Designing a minibinder against an LprI-like domain

The target is the lysozyme inhibitor LprI-like N-terminal domain-containing protein from Paracoccaceae.

Target sequence: MTVDLRLLGMAFAGVLSLSGWVSAGFAQQLDCSNPVAQVEMTGCASLDYDKADAALNAVWKQAMAKAQEMDKSIGAGDVPAATILRDAQRAWIPYRDKACEAESLKARGGTLQQQLFYECLTRMTGIRTDDLASFATEY

Starting binder: QGPMTPEQMAQLRDIMQFLAVLMARMRRRAAQAAANGEDDDDDDDDEMANSPARADAWEHRNLLRQLSNLLSQ

Predicted starting complex, target first:
């Protein structure tokens, strides 16, 4: 007997009810110091990425402020530092996303794939944060 | 196309659990953004402001792809 899509749709609705119960229990018990289930490991990897993204955004504001300060004293023929920095960031974001999709192919077909994707995003975002912090530092 | 094996049923249950957790996380993120009134008024490139939402969307598409592959066995 093949799996009926109508039953899958009904199972999805039932999963939403169980998800409310499971999500509440999972959110109350999620401990990222020693996750053991794949859904916990993926959830913790997503939280790590949220933290890395927040750190990048904070440093980005500092780097942009530095670039804008540099632009107060540029020559008429100079490209603004803020423009150059923004263009670099716009090129970097899609590269990071695609590179991490490719990295996740090491676990293609399994739920580990999503964990690898988030871990790659966190790693590359951390490297970019360090580079932007260096840019924001006075020479 | 035969009945699902116990292993395939376990995979289905796992994918559905991941989808449920993801949807709760996406809902929580949207509520948090609304409560904070977050507008990146210094950034005219929404791509940077939406990075966590894009990662959620990728995970959603990947889980649906895994589900589709499972159901086609």

The complexes were modelled rather than measured, so every structure and binding outcome below is a prediction.

Design 1. Val21Leu, in the binder's first helix, was predicted to diminish binding relative to the starting design. Valine rested against target Val39, and so did leucine, while binder Leu67 picked up a contact with target Phe12. The longer side chain found no new partner, and the contacts did not explain the decline. The starting design remained the running best.

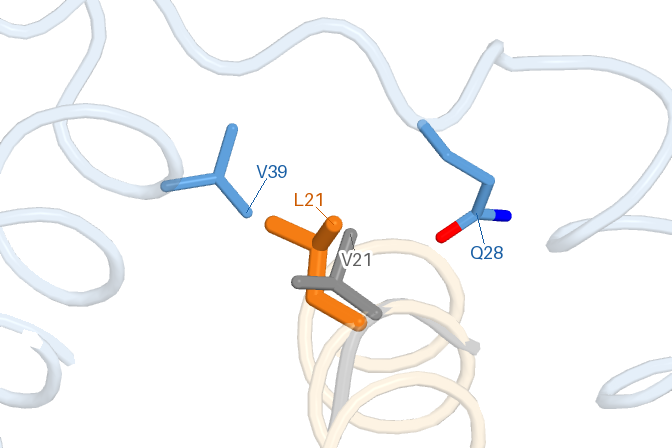
Val21Leu near target Gln28 and Val39, with the old side chain in gray overlaid on the new pose, the new one in orange and target residues in blue. Each close-up shows one of several predicted models, with close polar atoms joined by dashes; the text counts only contacts that most of the models share.

Design 2. Pro52Asn, early in the second helix, gave a poorer predicted binder and was dropped. Asparagine kept proline's contact with target Asp53 and added a hydrogen bond to target Asp50, but neighbouring binder Ser51 lost its bond to target Arg96. Proline restricts the backbone and often suits the first turn of a helix, so its rigidity may have been worth more than the added bond.

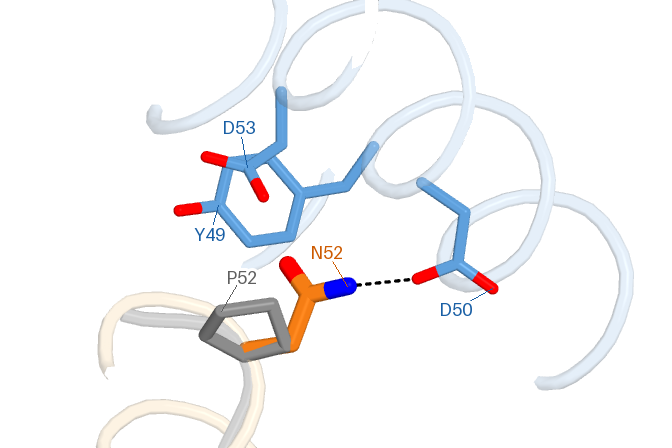
Pro52Asn beside target Tyr49, Asp50 and Asp53.

Design 3. Phe18Tyr, in the first helix, was predicted to diminish binding and was not kept. Phenylalanine lay against target Gln38, Val39, Thr42 and Thr111. Tyrosine formed a hydrogen bond to the Val39 backbone but lost touch with Thr42. Accommodating the extra hydroxyl may have left the ring less well seated.

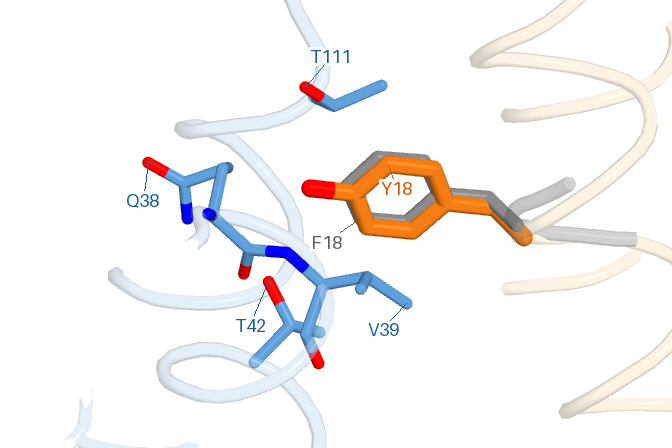
Phe18Tyr among target Gln38, Val39, Thr42 and Thr111.

Design 4. Asp56Asn, in the second helix, produced a far poorer predicted binder and was discarded. Aspartate only grazed target Tyr118, and asparagine had no lasting partner, yet the pose shifted. Binder Phe18 left target Gln38, Val39 and Thr42 for Gln114. The negative charge may have helped hold the binder's shape or orientation, a role its direct contacts would not reveal.

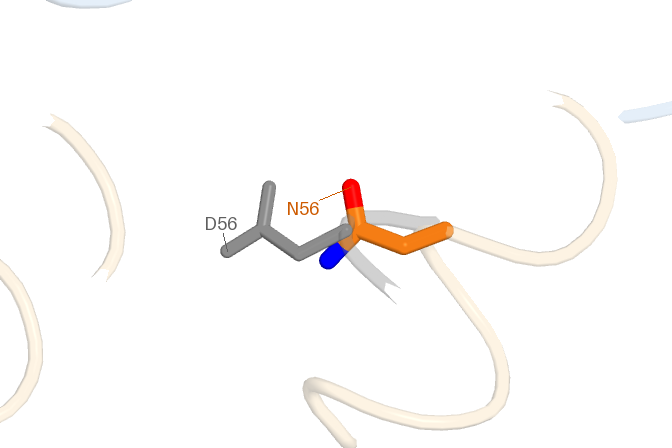
Asp56Asn with the old binder overlaid on the new pose and no target residue near enough to show.

Design 5. Leu71Val, near the end of the second helix, left predicted binding essentially unchanged. Neither side chain touched the target consistently, which probably explains the tolerance. Binder Val21 gained a contact with target Phe26 to no evident benefit, and the starting design stayed the running best.

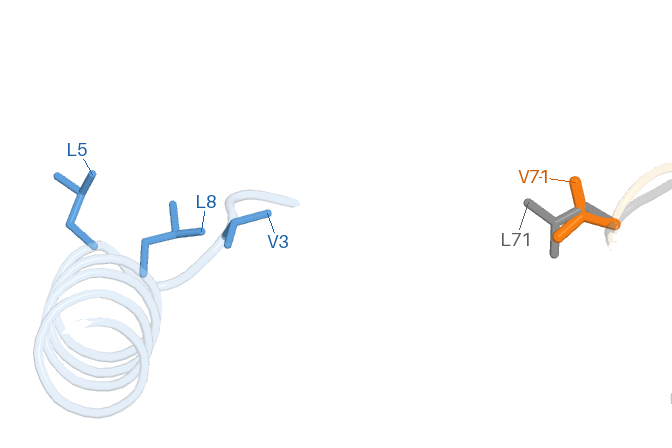
Leu71Val with target Val3, Leu5 and Leu8.

Design 6. Ser51Gln, at the start of the second helix, was predicted to boost binding. Both serine and glutamine hydrogen-bonded to target Arg96, so the visible differences lay nearby. Binder Glu47 moved from target Ile93 into a salt bridge with target Arg90, and binder Arg54 no longer sat close to the like charge of Arg96. Glutamine's longer reach may have preserved the bond while allowing a more comfortable spacing. This design became the running best, and Gln51 was carried forward.

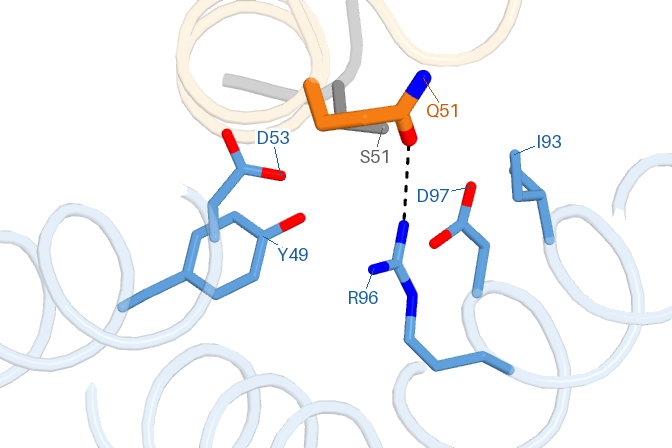
Ser51Gln with target Tyr49, Asp53, Ile93, Arg96 and Asp97.

Design 7. Leu63Asp, in the second helix, was predicted to diminish binding sharply and was rejected. Leucine had only brushed target Thr111 and Gln114, but with aspartate the binder could not be placed reliably. Aspartate is a weak helix former and is costly to shield from water, so it may have disturbed either the binder's fold or its approach to the target.

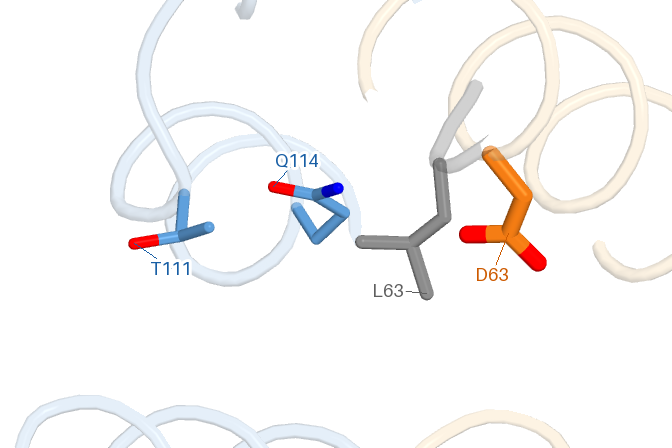
Leu63Asp overlaid on the earlier pose, beside target Thr111 and Gln114.

Design 8. Glu47Arg, in the loop between the helices, made little difference to predicted binding and was not adopted. Glutamate's salt bridge with target Arg90 disappeared, and arginine found no stable partner. Binder Gln51 gained a contact with target Ile93, while binder Met48 lost one with target Leu56. Tolerance of a charge reversal suggested that this salt bridge contributed little, and was unlikely to explain the gain in design 6 by itself.

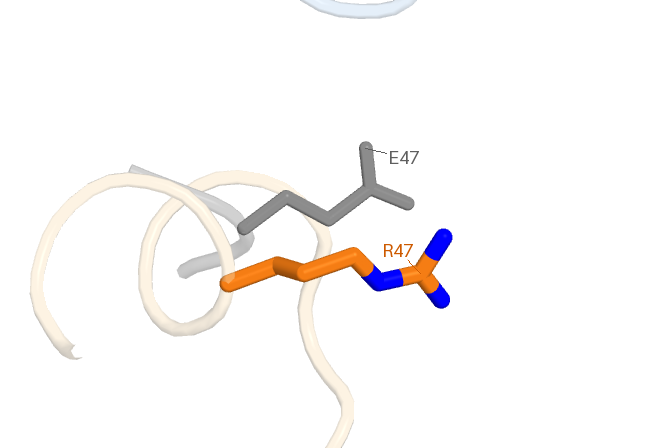
Glu47Arg with the old binder overlaid on the new pose and no target residue within drawing range.

Design 9. With Gln17Glu, in the first helix, predicted binding stayed about level. Glutamine made only a marginal contact with target Val39, whereas glutamate lay against target Phe26. Neither partner offers a charge to pair with, and one light contact seems to have been traded for another. The running best kept Gln17.

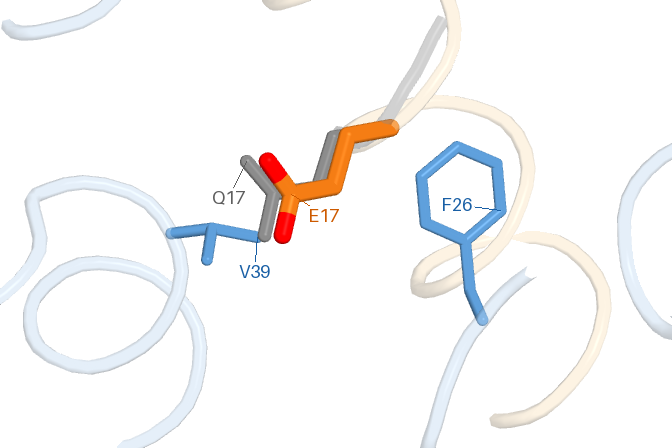
Gln17Glu near target Phe26 and Val39, with the old binder overlaid on the new pose.

Design 10. Phe18Val gave a predicted binder comparable to the running best, which was retained. Valine kept contact with target Val39 and Thr111 but gave up Gln38 and Thr42. In the second helix, binder Leu63 settled against target Gln114 and binder Gln66 hydrogen-bonded to target Gln113. The aromatic ring appeared dispensable, perhaps because these gains offset its loss.

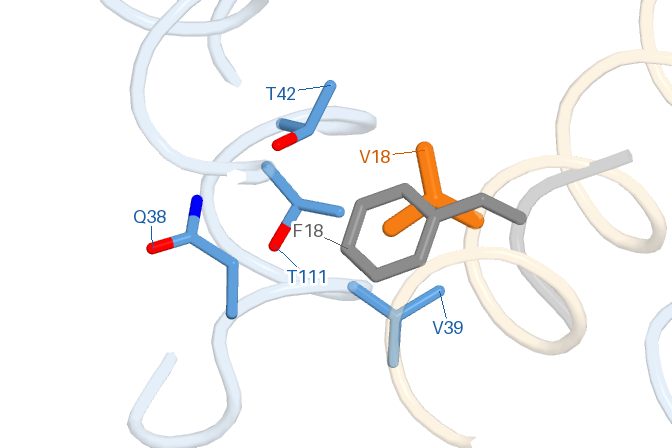
Phe18Val with target Gln38, Val39, Thr42 and Thr111.

Design 11. Pro52Tyr made a much poorer predicted binder and was set aside. Proline had sat against target Asp53, whereas the tyrosine variant had no dependable modelled position. The large ring may have been hard to accommodate. Since the smaller asparagine had also done worse, the loss of proline's backbone constraint was a plausible shared cause.

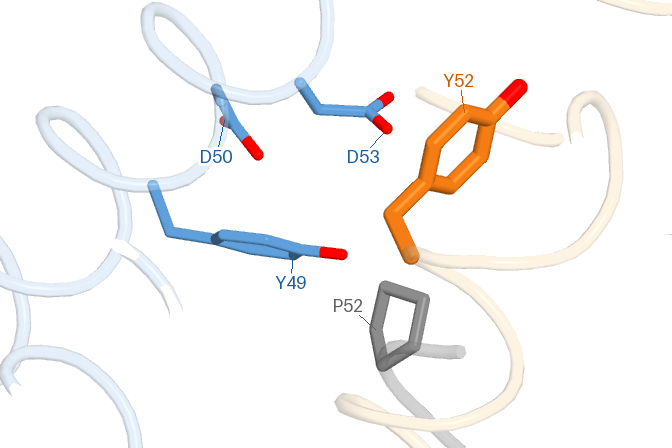
Pro52Tyr beside target Tyr49, Asp50 and Asp53.

Design 12. Glu59Gln, in the second helix, was predicted to diminish binding, so Glu59 stayed. Glutamate lay against target Gln114 and Tyr118 and hydrogen-bonded to the tyrosine. Glutamine lost that bond, although it formed new ones with Gln114 and also touched target Phe117. Binder Phe18 meanwhile left target Gln38, Val39 and Thr111. A carboxylate is a strong acceptor for a tyrosine hydroxyl, and that pairing may have kept the binder aligned.

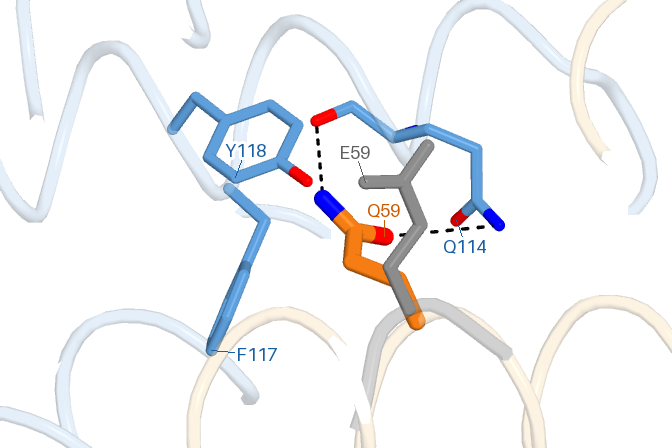
Glu59Gln with target Gln114, Phe117 and Tyr118, the old binder overlaid on the new pose.

Design 13. Ala55Ile, in the second helix, was predicted to diminish binding greatly and was not carried forward. Alanine fitted against target Tyr49 and Tyr118. Isoleucine additionally reached target Phe117 and Leu121, but binder Arg54 again came close to the positive charge of target Arg96. Although the surroundings were hydrophobic, the branched side chain probably kept the helix from seating properly. Touching more of the target did not mean fitting it better.

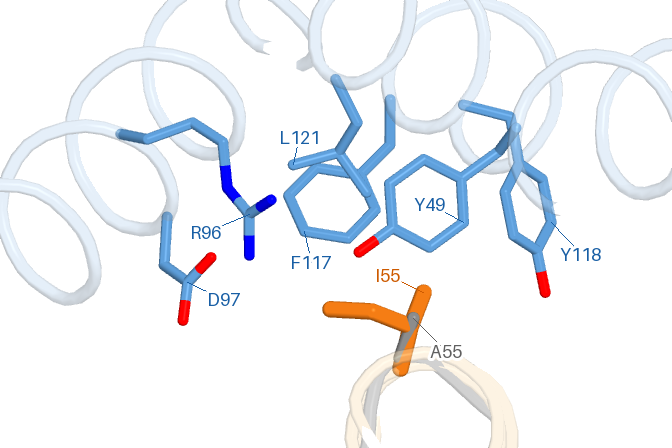
Ala55Ile among target Tyr49, Phe117, Tyr118 and Leu121, with the old binder overlaid on the new pose.

Design 14. Phe18Ala yielded a better predicted binder. Alanine only skimmed target Val39 and Thr111, giving up most of the ring's packing. Binder Leu63 gained contact with target Gln114 and binder Gln66 bonded to target Gln113, while binder Trp58 lost touch with Gln113. Removing bulk may have let the second helix settle. Valine had produced the same new contacts without a gain, however, so alanine's smaller size or stronger helix preference may also have mattered. This design, carrying Ala18 and Gln51, became the running best.

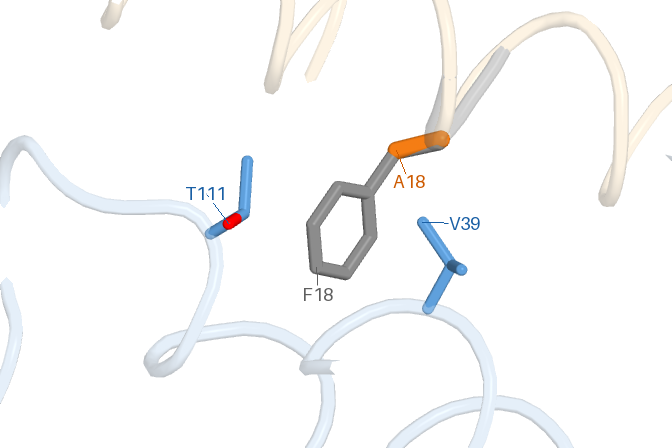
Phe18Ala near target Val39 and Thr111, with the old binder overlaid on the new pose.

Design 15. Arg25Tyr, in the first helix, resulted in a far poorer predicted binder and was discarded. Arginine lay against target Ser46 and hydrogen-bonded to both Ser46 and Tyr118. With tyrosine, no trustworthy binding position emerged. A rigid ring with a single hydroxyl probably could not reproduce the bridge made by arginine's flexible chain and multiple donors.

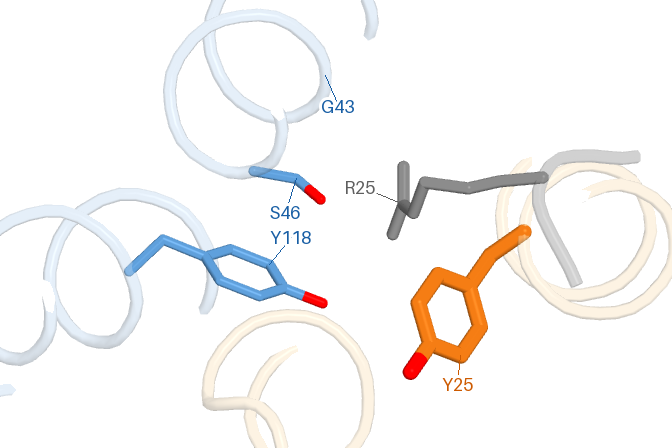
Arg25Tyr overlaid on the earlier pose, with target Gly43, Ser46 and Tyr118.

Design 16. Ala24Glu, in the first helix, had no appreciable effect on predicted binding and was not kept. Neither residue held a contact with the target. Although adjacent to binder Arg25, this position apparently had room for a longer, charged side chain, as is common when neighbours on a helix point in different directions.

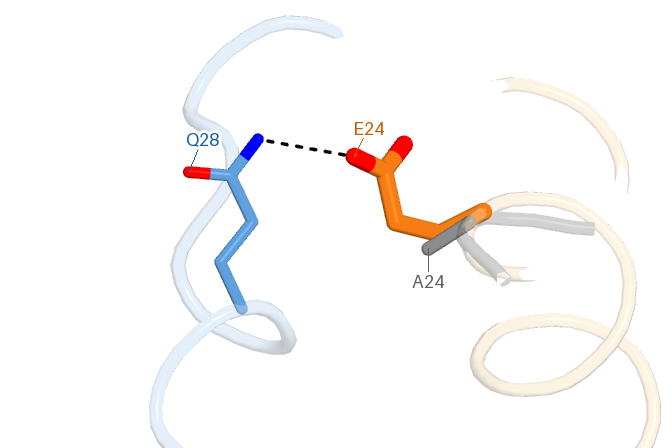
Ala24Glu with target Gln28.

Design 17. Met23Glu, also in the first helix, was neutral for predicted binding, and the running best stood. Methionine had no persistent target partner, and glutamate acquired none. Exchanging a hydrophobic side chain for a charged one probably mattered little because the position lay outside the interface.

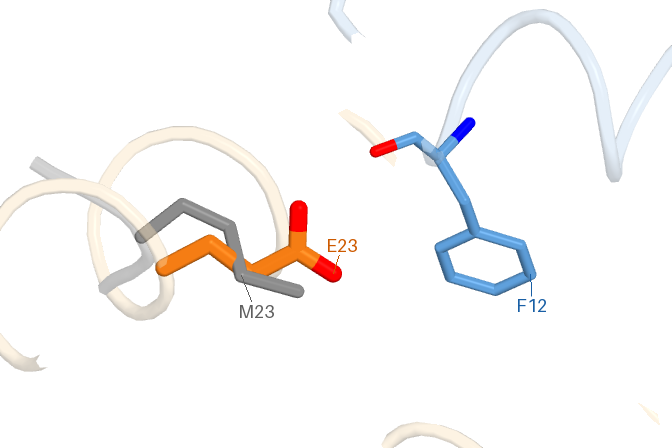
Met23Glu with target Phe12.

Design 18. Trp58Phe, in the second helix, was predicted to diminish binding by a wide margin and was rejected. Tryptophan spanned target Glu101, Gln114 and Phe117. Phenylalanine no longer reached Gln114, and binder Leu63 lost its contact there too. New bonds from binder Asp45 to target Trp60 and Arg86 did not compensate. The site seemed to need the breadth of the indole, beyond aromatic character alone.

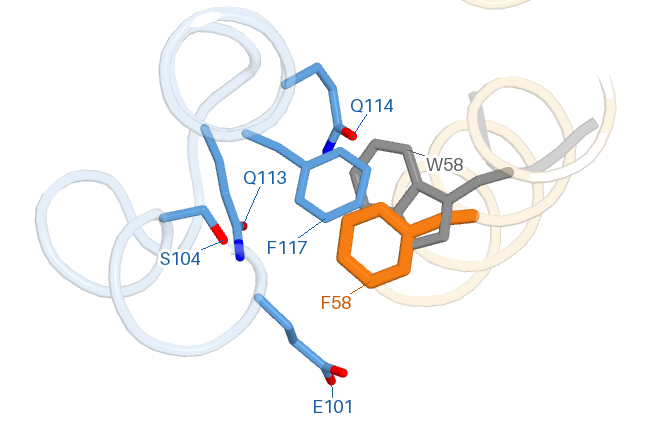
Trp58Phe among target Glu101, Ser104, Gln113, Gln114 and Phe117.

Design 19. Asp43Ser, in the binder's acidic loop, left predicted binding much as it was and was not adopted. Neither residue engaged the target steadily, and with many acidic neighbours remaining, one lost charge probably changed little.

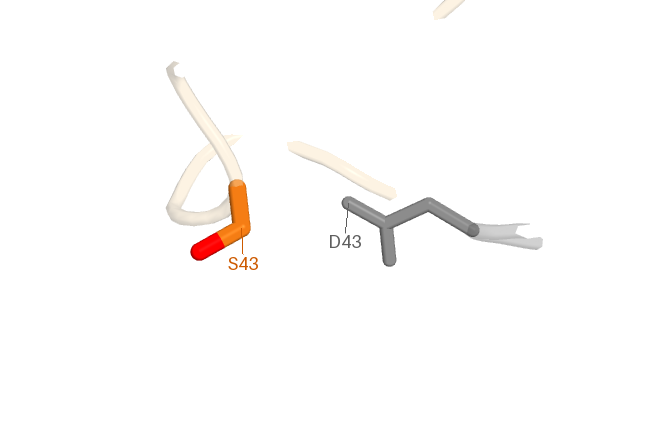
Asp43Ser with the old binder overlaid on the new pose and no target residue close enough to appear.

The best design overall was design 14, which combined Ser51Gln and Phe18Ala. It was a far better predicted binder than the starting design, and its interface was modelled with confidence.

Final binder: QGPMTPEQMAQLRDIMQALAVLMARMRRRAAQAAANGEDDDDDDDDEMANQPARADAWEHRNLLRQLSNLLSQ

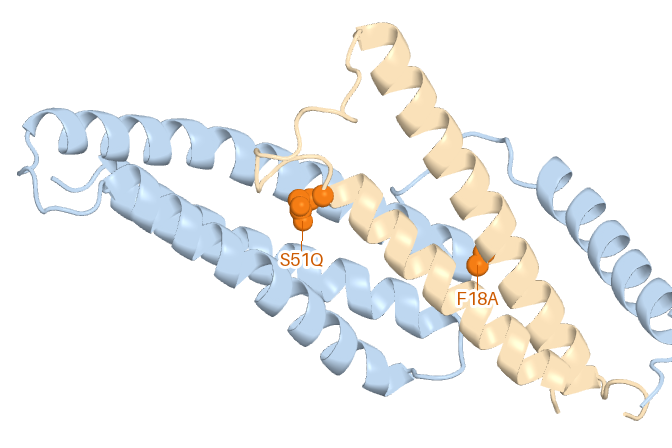
The whole final complex, with the target in pale blue, the binder in pale orange and the replaced side chains, Ala18 and Gln51, as orange spheres.

The predictions favored a binder whose second helix fitted closely against target Tyr49, Gln114, Phe117 and Tyr118. On that helix, they preferred a broad tryptophan at 58, a small alanine at 55, proline at 52 and a glutamine at 51 reaching target Arg96. Target Tyr118 appeared central, hydrogen-bonding to both binder Glu59 and, from the first helix, Arg25. Binder Asp56 and Leu63 also mattered despite their modest contacts. On the first helix, alanine was favored at 18 and valine over leucine at 21.

The final model also had binder Arg29 paired with target Asp50, binder Met48 against target Leu56, Asn57, Trp60 and Gln89, and binder Asn62 and Gln66 bonded to target Gln113, though these positions were never varied. Binder positions 17, 23, 24, 43, 47 and 71 tolerated the replacements tried without benefiting from them.

The predictions argued against adding bulk at binder positions 18, 21, 52 and 55, shrinking Trp58, putting an aromatic ring in place of Arg25, neutralizing Asp56 or Glu59, and placing an aspartate at 63. They tended to reward side chains that fitted the available space over those that simply added contacts.